Side-chain swaps in a minibinder against a WXG100 protein

The target was a protein from Mycobacteroides, a WXG100 family type VII secretion target.

Target sequence: MKYRLSKGDLALLGDIRGATETLTSRVEDMQAGWDGATERWQESERGLAVQEWLTQLEDQLREISDLTEEIENAEPEST

Starting binder sequence: SNLEEVKKLVDQWSRRVKVRVRRGQKVDDKSIDKMARPLKAFLKYLGIELDEDVLELVEQFEEEMKEYIKQQ

A model of the two together, with the target as the first chain:
């Protein structure tokens, strides 16, 4: 038994990365919409709640991308 | 701390500038100046007091992003 990710396992990680990139692009599009709104709306309770949601999504998607990379590069520790 | 949270948010707002530039959108100094007010409103919405240290980070954001777009 070889204890490393197979070519097929790495392909699944590629699928995760692709889906994450697609969702990140969607969040970027929504953020661009927020950026182009009026200052009055951006500073409203609703506009600020939308910004908080977009901020959380961007951060969570970056974490998924970082974790995917960590999985790809991880190996068992040697003694 | 509040200051570490502000740094994280400023980094996120800086990445938004960089994304706009990479997408070929026009970003100038006036665009950067216009971002500071909503950023401050957002920080207040999150319950972060806009003390001298926090305001300095917002000013640094403006200066750094203006320098970034000049180099592009």
């Amino acid at each position: 038994m070889k204890y490393r990710l197979s070519k097929g396992d790495l392909a699944l990680l590629g699928d995760i990365r692709g889906a994450t990139e697609t969702l990140t692009s969607r969040v970027e599009d929504m953020q661009a919409g927020w950026d182009g709104a009026t200052e009055r709306w951006q500073e409203s309770e609703r506009g600020l709640a939308v910004q908080e949601w977009l901020t959380q999504l961007e951060d969570q998607l970056r974490e998924i991308s970082d974790l995917t990379e960590e999985i790809e590069n991880a190996e068992p520790e040697s003694t | 701390s509040n200051l570490e949270e502000v740094k994280k948010l400023v980094d996120q707002w800086s990445r938004r500038v960089k994304v706009r530039v990479r997408r070929g959108q026009k970003v100038d100094d006036k665009s950067i100046d216009k971002m500071a007010r909503p950023l401050k409103a957002f920080l207040k919405y999150l319950g972060i007091e806009l003390d001298e240290d926090v305001l300095e980070l917002v000013e640094q954001f403006e200066e750094e992003m203006k320098e970034y777009i000049k180099q592009q």

All complexes described here were modelled, and every outcome was a prediction drawn from them, not a measurement.

The first variant put phenylalanine in place of the binder's Trp13 and tyrosine in place of Phe42. It ranked far worse than the starting design, with no reliable bound position. Trp13 had rested against the target's Trp34 and Gln51, and Phe42 against Leu48, Gln51 and Glu52. Shrinking one ring or adding a hydroxyl to the other may have spoiled a close fit.

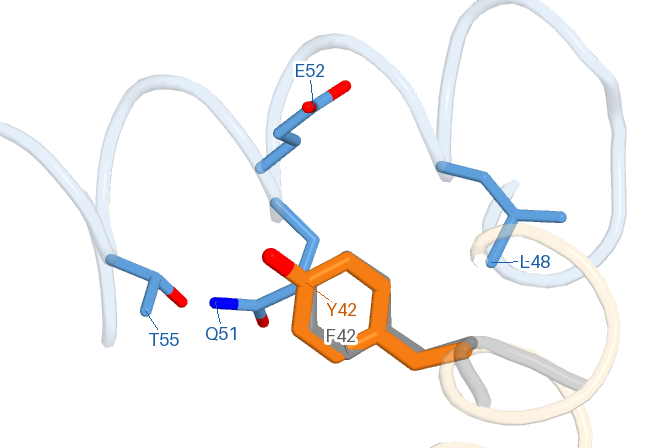
Tyrosine in place of Phe42 near target Leu48, Gln51 and Glu52, with the old side chain gray, the new one orange and target residues blue. Each close-up shows one of several predicted models, with close polar atoms joined by dashes; a bond that most other predictions lack is treated as absent in the text.

With arginine in place of Lys8 and leucine in place of Arg16, computed binding went down sharply. No dependable complex emerged. Arginine could in principle have kept Lys8's salt bridge to target Asp59, but leucine could reproduce neither Arg16's salt bridge to Asp35 nor its hydrogen bond to Gln51.

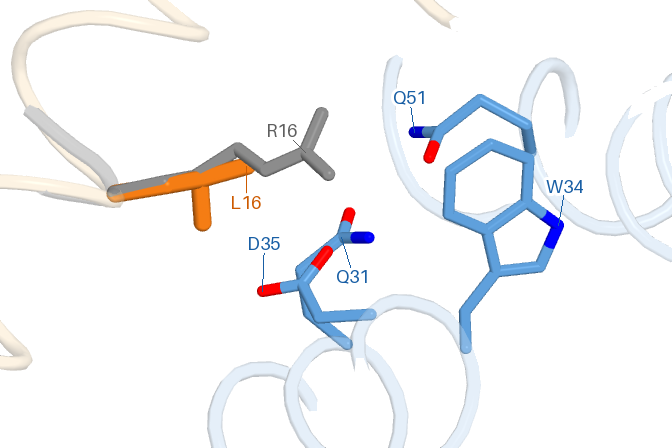
Leucine in place of Arg16, overlaid on the earlier pose near target Gln31, Asp35 and Gln51.

Phenylalanine in place of both Tyr45 and Leu46 greatly decreased predicted affinity and left the binder's placement uncertain. Both original residues had touched target Glu52, and Tyr45 also lay against Leu48 and Ala49. Losing the tyrosine's hydrogen bond to Glu52, or crowding position 46, could have been responsible.

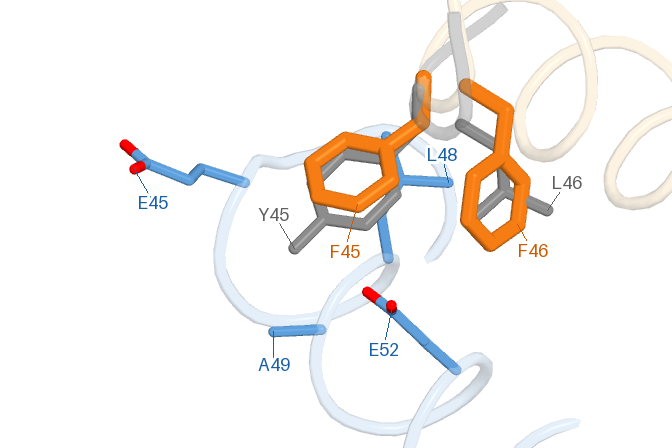
Phenylalanine in place of Tyr45 and Leu46, beside target Leu48, Ala49 and Glu52.

A variant with leucine in place of Ala41 and methionine in place of Tyr45 ranked far worse and could not be placed reliably. Ala41 had sat against target Glu43, perhaps with little room for leucine, while methionine lacked the ring and hydroxyl that Tyr45 had presented to the target.

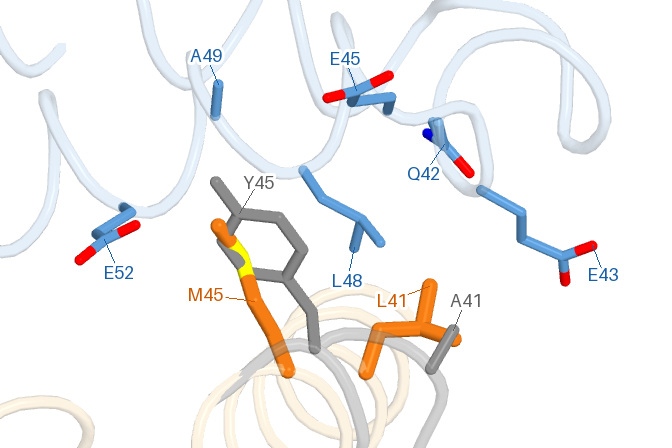
Leucine in place of Ala41 and methionine in place of Tyr45, near target Glu43, Leu48 and Glu52.

Next came isoleucine in place of Val19 and tryptophan in place of Arg37. Computed binding went down steeply, with no trustworthy pose. Val19 had touched target Glu28, and Arg37 had formed salt bridges with Glu39 and Glu43, an acidic patch that a bulky neutral ring probably suited less well.

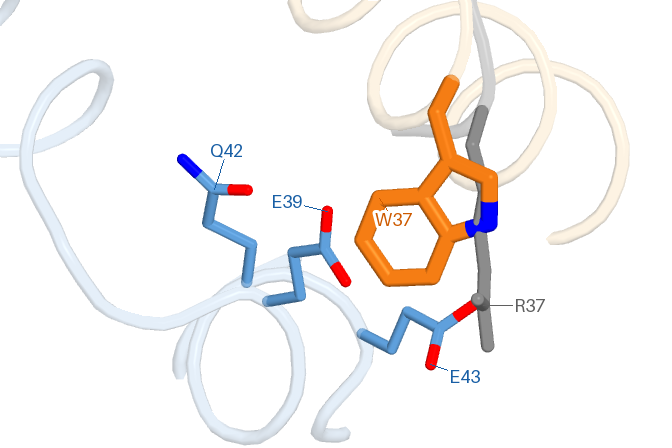
Tryptophan in place of Arg37, beside target Glu39, Gln42 and Glu43.

Lysine in place of Arg16, with asparagine in place of Phe42, decreased predicted affinity greatly. The pose was unresolved. Lysine kept the charge but may not have linked target Asp35 and Gln51 as arginine had, and small, polar asparagine offered Leu48 little of phenylalanine's nonpolar surface.

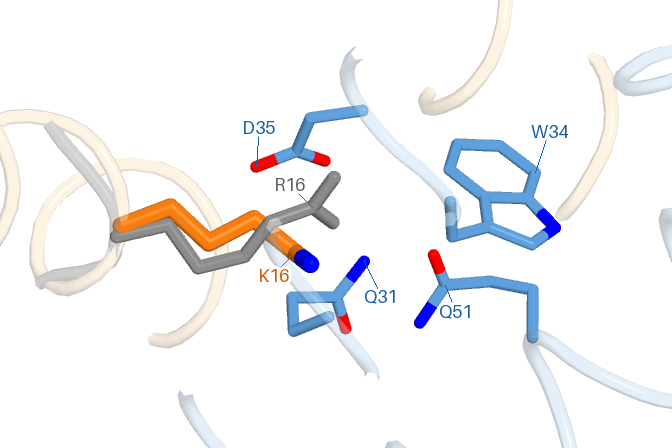
Lysine in place of Arg16, overlaid on the earlier pose near target Gln31, Asp35 and Gln51.

With tyrosine in place of Arg15 and valine in place of Phe42, the binder ranked far worse and had no settled position. Arg15 had paired with target Glu58, despite lying near the positive Arg62. Tyrosine gave up that salt bridge, and valine was possibly too short to fill the space at Leu48, Gln51 and Glu52.

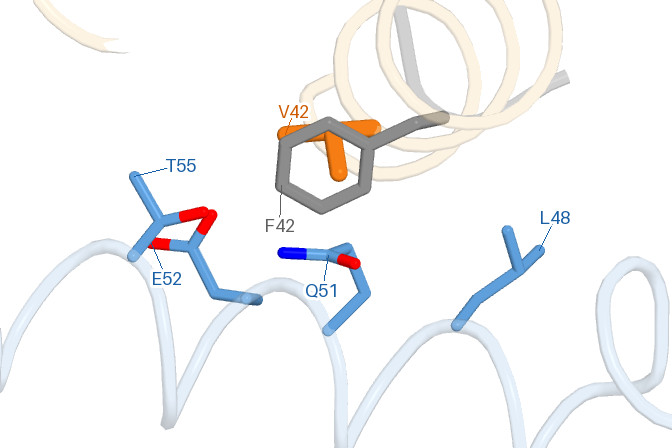
Valine in place of Phe42, beside target Leu48, Gln51 and Glu52.

Lysine in place of Arg23 and isoleucine in place of Tyr45 sent computed binding far down, without a credible complex. Arg23 had bridged target Glu28 and Asp29, which lysine's smaller charged group might have struggled to do, and isoleucine could not supply Tyr45's hydrogen bond to Glu52. The starting design remained the current lead.

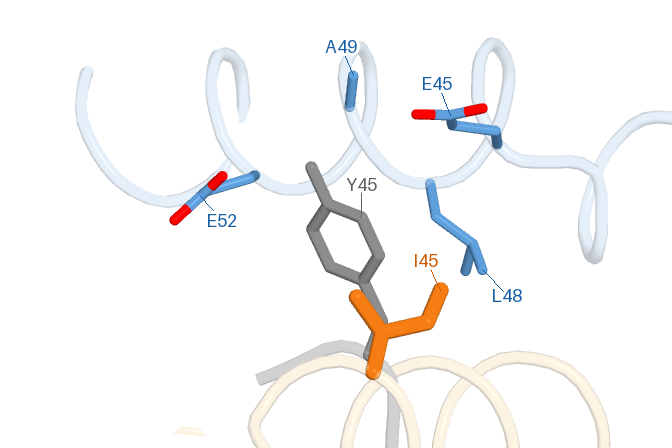
Isoleucine in place of Tyr45, overlaid on the earlier pose near target Leu48, Ala49 and Glu52.

With asparagine in place of Gln12 and glycine in place of Pro38, predicted affinity increased, and this variant became the current lead. Gln12 had touched and hydrogen-bonded to target Thr55 and Glu58, whereas the shorter asparagine kept only a hydrogen bond to Glu58. Glycine gave up proline's packing against target Trp34 and Gln42. Elsewhere, binder Arg15 and Val19 stopped packing against Arg62 and Glu28, respectively.

In return, binder Lys34 gained hydrogen bonds to the target backbone at Asp35 and Ala37 and settled against Glu39. Removing a rigid proline from the second helix may have allowed this adjustment, although neither swap was tested alone.

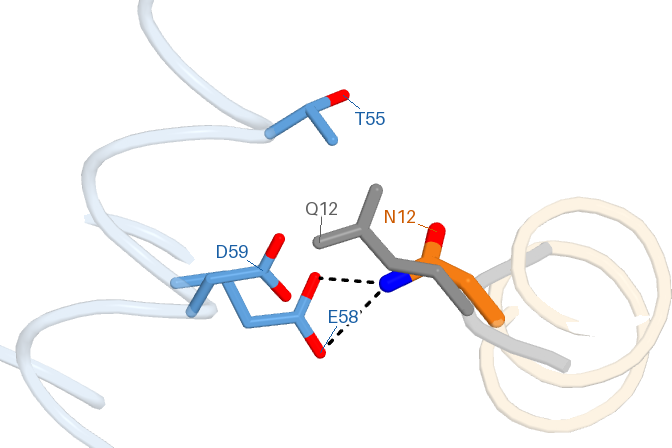
Asparagine in place of Gln12, beside target Thr55, Glu58 and Asp59.

Glutamate in place of Arg20 and histidine in place of Arg23 gave a variant that ranked far worse than the current lead, with no reliable pose. Arg20 had only grazed target Asp35, but glutamate there could have repelled it. Histidine, shorter and mostly neutral, was unlikely to preserve Arg23's salt bridges to Glu28 and Asp29.

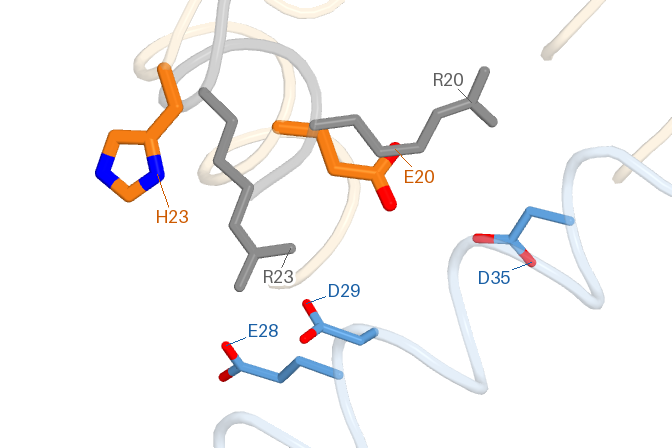
Glutamate in place of Arg20 and histidine in place of Arg23, overlaid on the earlier pose near target Glu28, Asp29 and Asp35.

Tyrosine in place of Gln25 and arginine in place of Lys44 left computed binding about level, and neither swap was kept. Neither original residue had steadily contacted the target, and Arg44 did not either. Tyr25, in a loop, merely brushed target Ala32. Binder Arg20 gained a hydrogen bond to the Ala32 backbone and leaned on Asp35, without evident benefit.

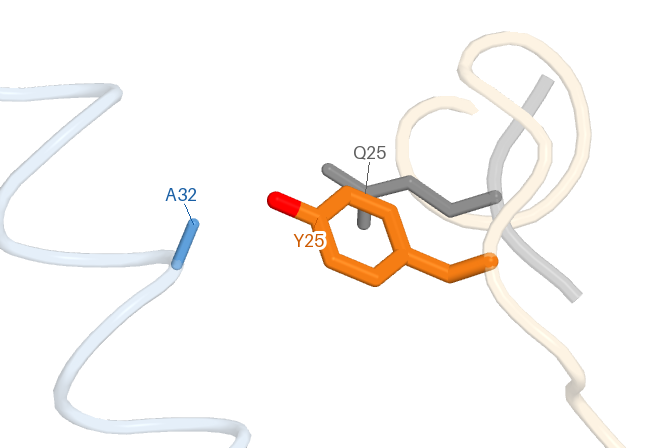
Tyrosine in place of Gln25, beside target Ala32.

With histidine in place of Arg16 and lysine in place of Met35, computed binding went up, and both swaps joined the current lead. His16 still lay against target Gln31 but exchanged arginine's links to Asp35 and Gln51 for a hydrogen bond to Glu58. Where methionine had made no lasting contact, binder Lys35 packed against target Asp35 and formed a salt bridge with it.

The second helix thus took over a charge pairing from the first, which may explain why Arg16 could be spared here. Binder Val19 also regained contact with Glu28, while Asn12 lost its hydrogen bond to Glu58, Tyr45 its contact with Ala49, and Leu46 its contact with Glu52.

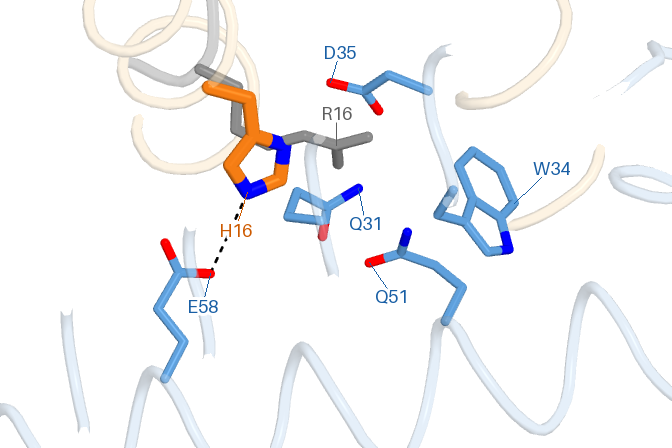
Histidine in place of Arg16, near target Gln31, Asp35, Gln51 and Glu58.

Aspartate in place of Asn12 and methionine in place of Lys35 decreased predicted affinity sharply, leaving the pose in doubt. Asn12 had rested against target Glu58, where a negative charge was likely to be repelled. Methionine had been tolerated alongside Arg16, but restoring it beside His16 removed the remaining salt-bridge partner of target Asp35.

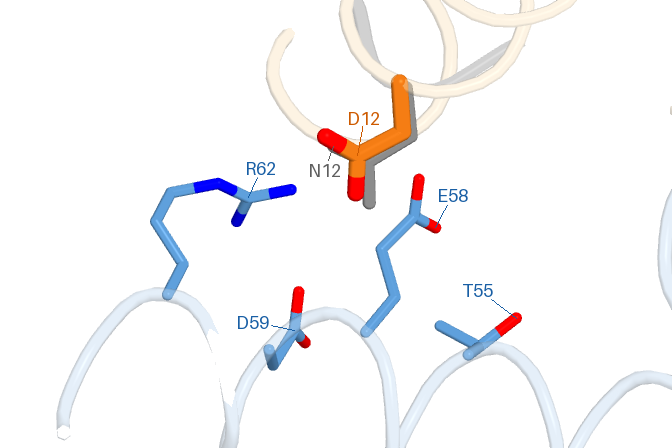
Aspartate in place of Asn12, overlaid on the earlier pose near target Thr55, Glu58 and Asp59.

A variant carrying isoleucine in place of Arg15 and lysine in place of Arg22 ranked far worse and yielded no dependable complex. The contacts did not explain this. In the current lead, Arg15 merely sat near the like-charged target Arg62, and Arg22 had no steady partner on the target.

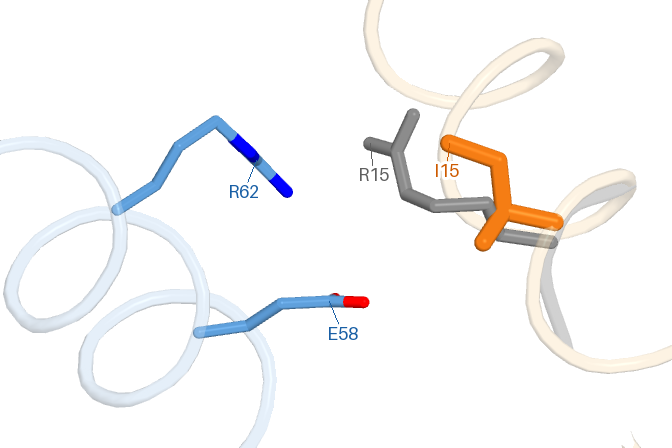
Isoleucine in place of Arg15, overlaid on the earlier pose near target Glu58 and Arg62.

With lysine in place of Arg23 and glutamine in place of Lys35, computed binding went down. Lys23 kept the salt bridge to target Asp29 but lost arginine's bridge to Glu28 and hydrogen bond to Ser25. Gln35 still touched target Asp35, with a hydrogen bond replacing the salt bridge, and binder Arg37 lost its pairing with Glu43. Reduced charge pairing plausibly accounted for the decline.

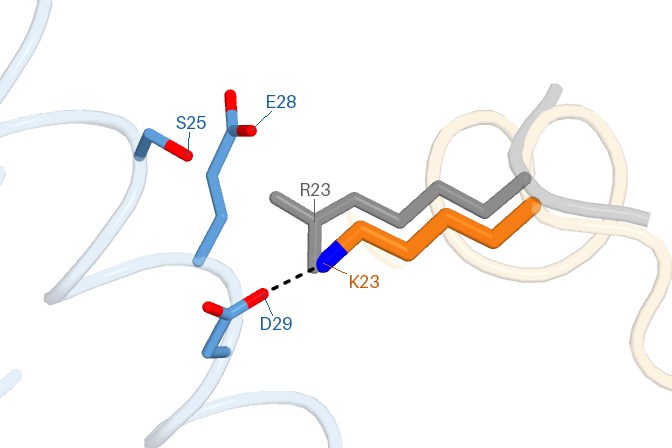
Lysine in place of Arg23, beside target Ser25, Glu28 and Asp29.

Proline in place of Lys34 and tyrosine in place of Phe42 greatly decreased predicted affinity, and no convincing pose remained. Proline could not donate Lys34's hydrogen bonds to the target backbone and may have distorted the helix. Tyrosine again added a hydroxyl near target Leu48, though its own effect was never isolated.

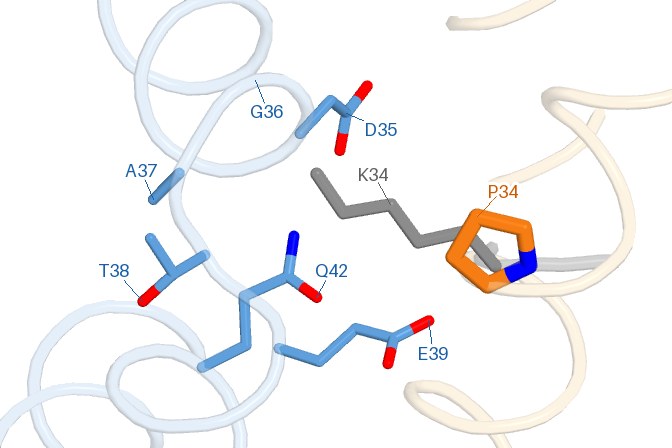
Proline in place of Lys34, overlaid on the earlier pose near target Asp35, Ala37 and Glu39.

The best design overall carried Asn12, His16, Lys35 and Gly38, and it ranked far better than the start, with a confidently modelled interface.

Final binder sequence: SNLEEVKKLVDNWSRHVKVRVRRGQKVDDKSIDKKARGLKAFLKYLGIELDEDVLELVEQFEEEMKEYIKQQ

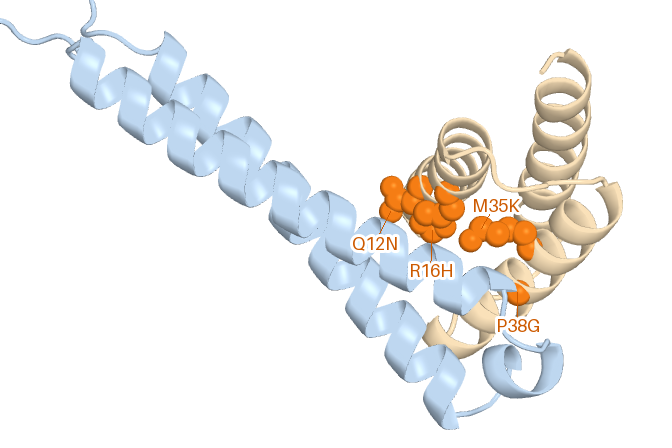
The whole final complex, with the target pale blue, the binder pale orange and side chains that differ from the start as orange spheres.

The predictions favored a binder that met this target's acidic residues with positive ones: Lys8 at Asp59, Arg23 at Glu28 and Asp29, Lys35 at Asp35, and Arg37 at Glu39 and Glu43. They also favored aromatic packing, with binder Trp13 against Trp34 and Gln51, and Phe42 and Tyr45 against Leu48 and Glu52. Compact polar residues, Asn12 and His16, faced target Glu58, and glycine at position 38 accompanied Lys34's reach to the target backbone.

Because swaps came in pairs, the cautions for single positions remained inferences. The predictions favored keeping Arg15 and the exact aromatic side chains at 13, 42 and 45. They argued against acidic residues at binder positions 12 and 20, shorter substitutes for Arg23, proline at 34, and leaving target Asp35 without a positive partner.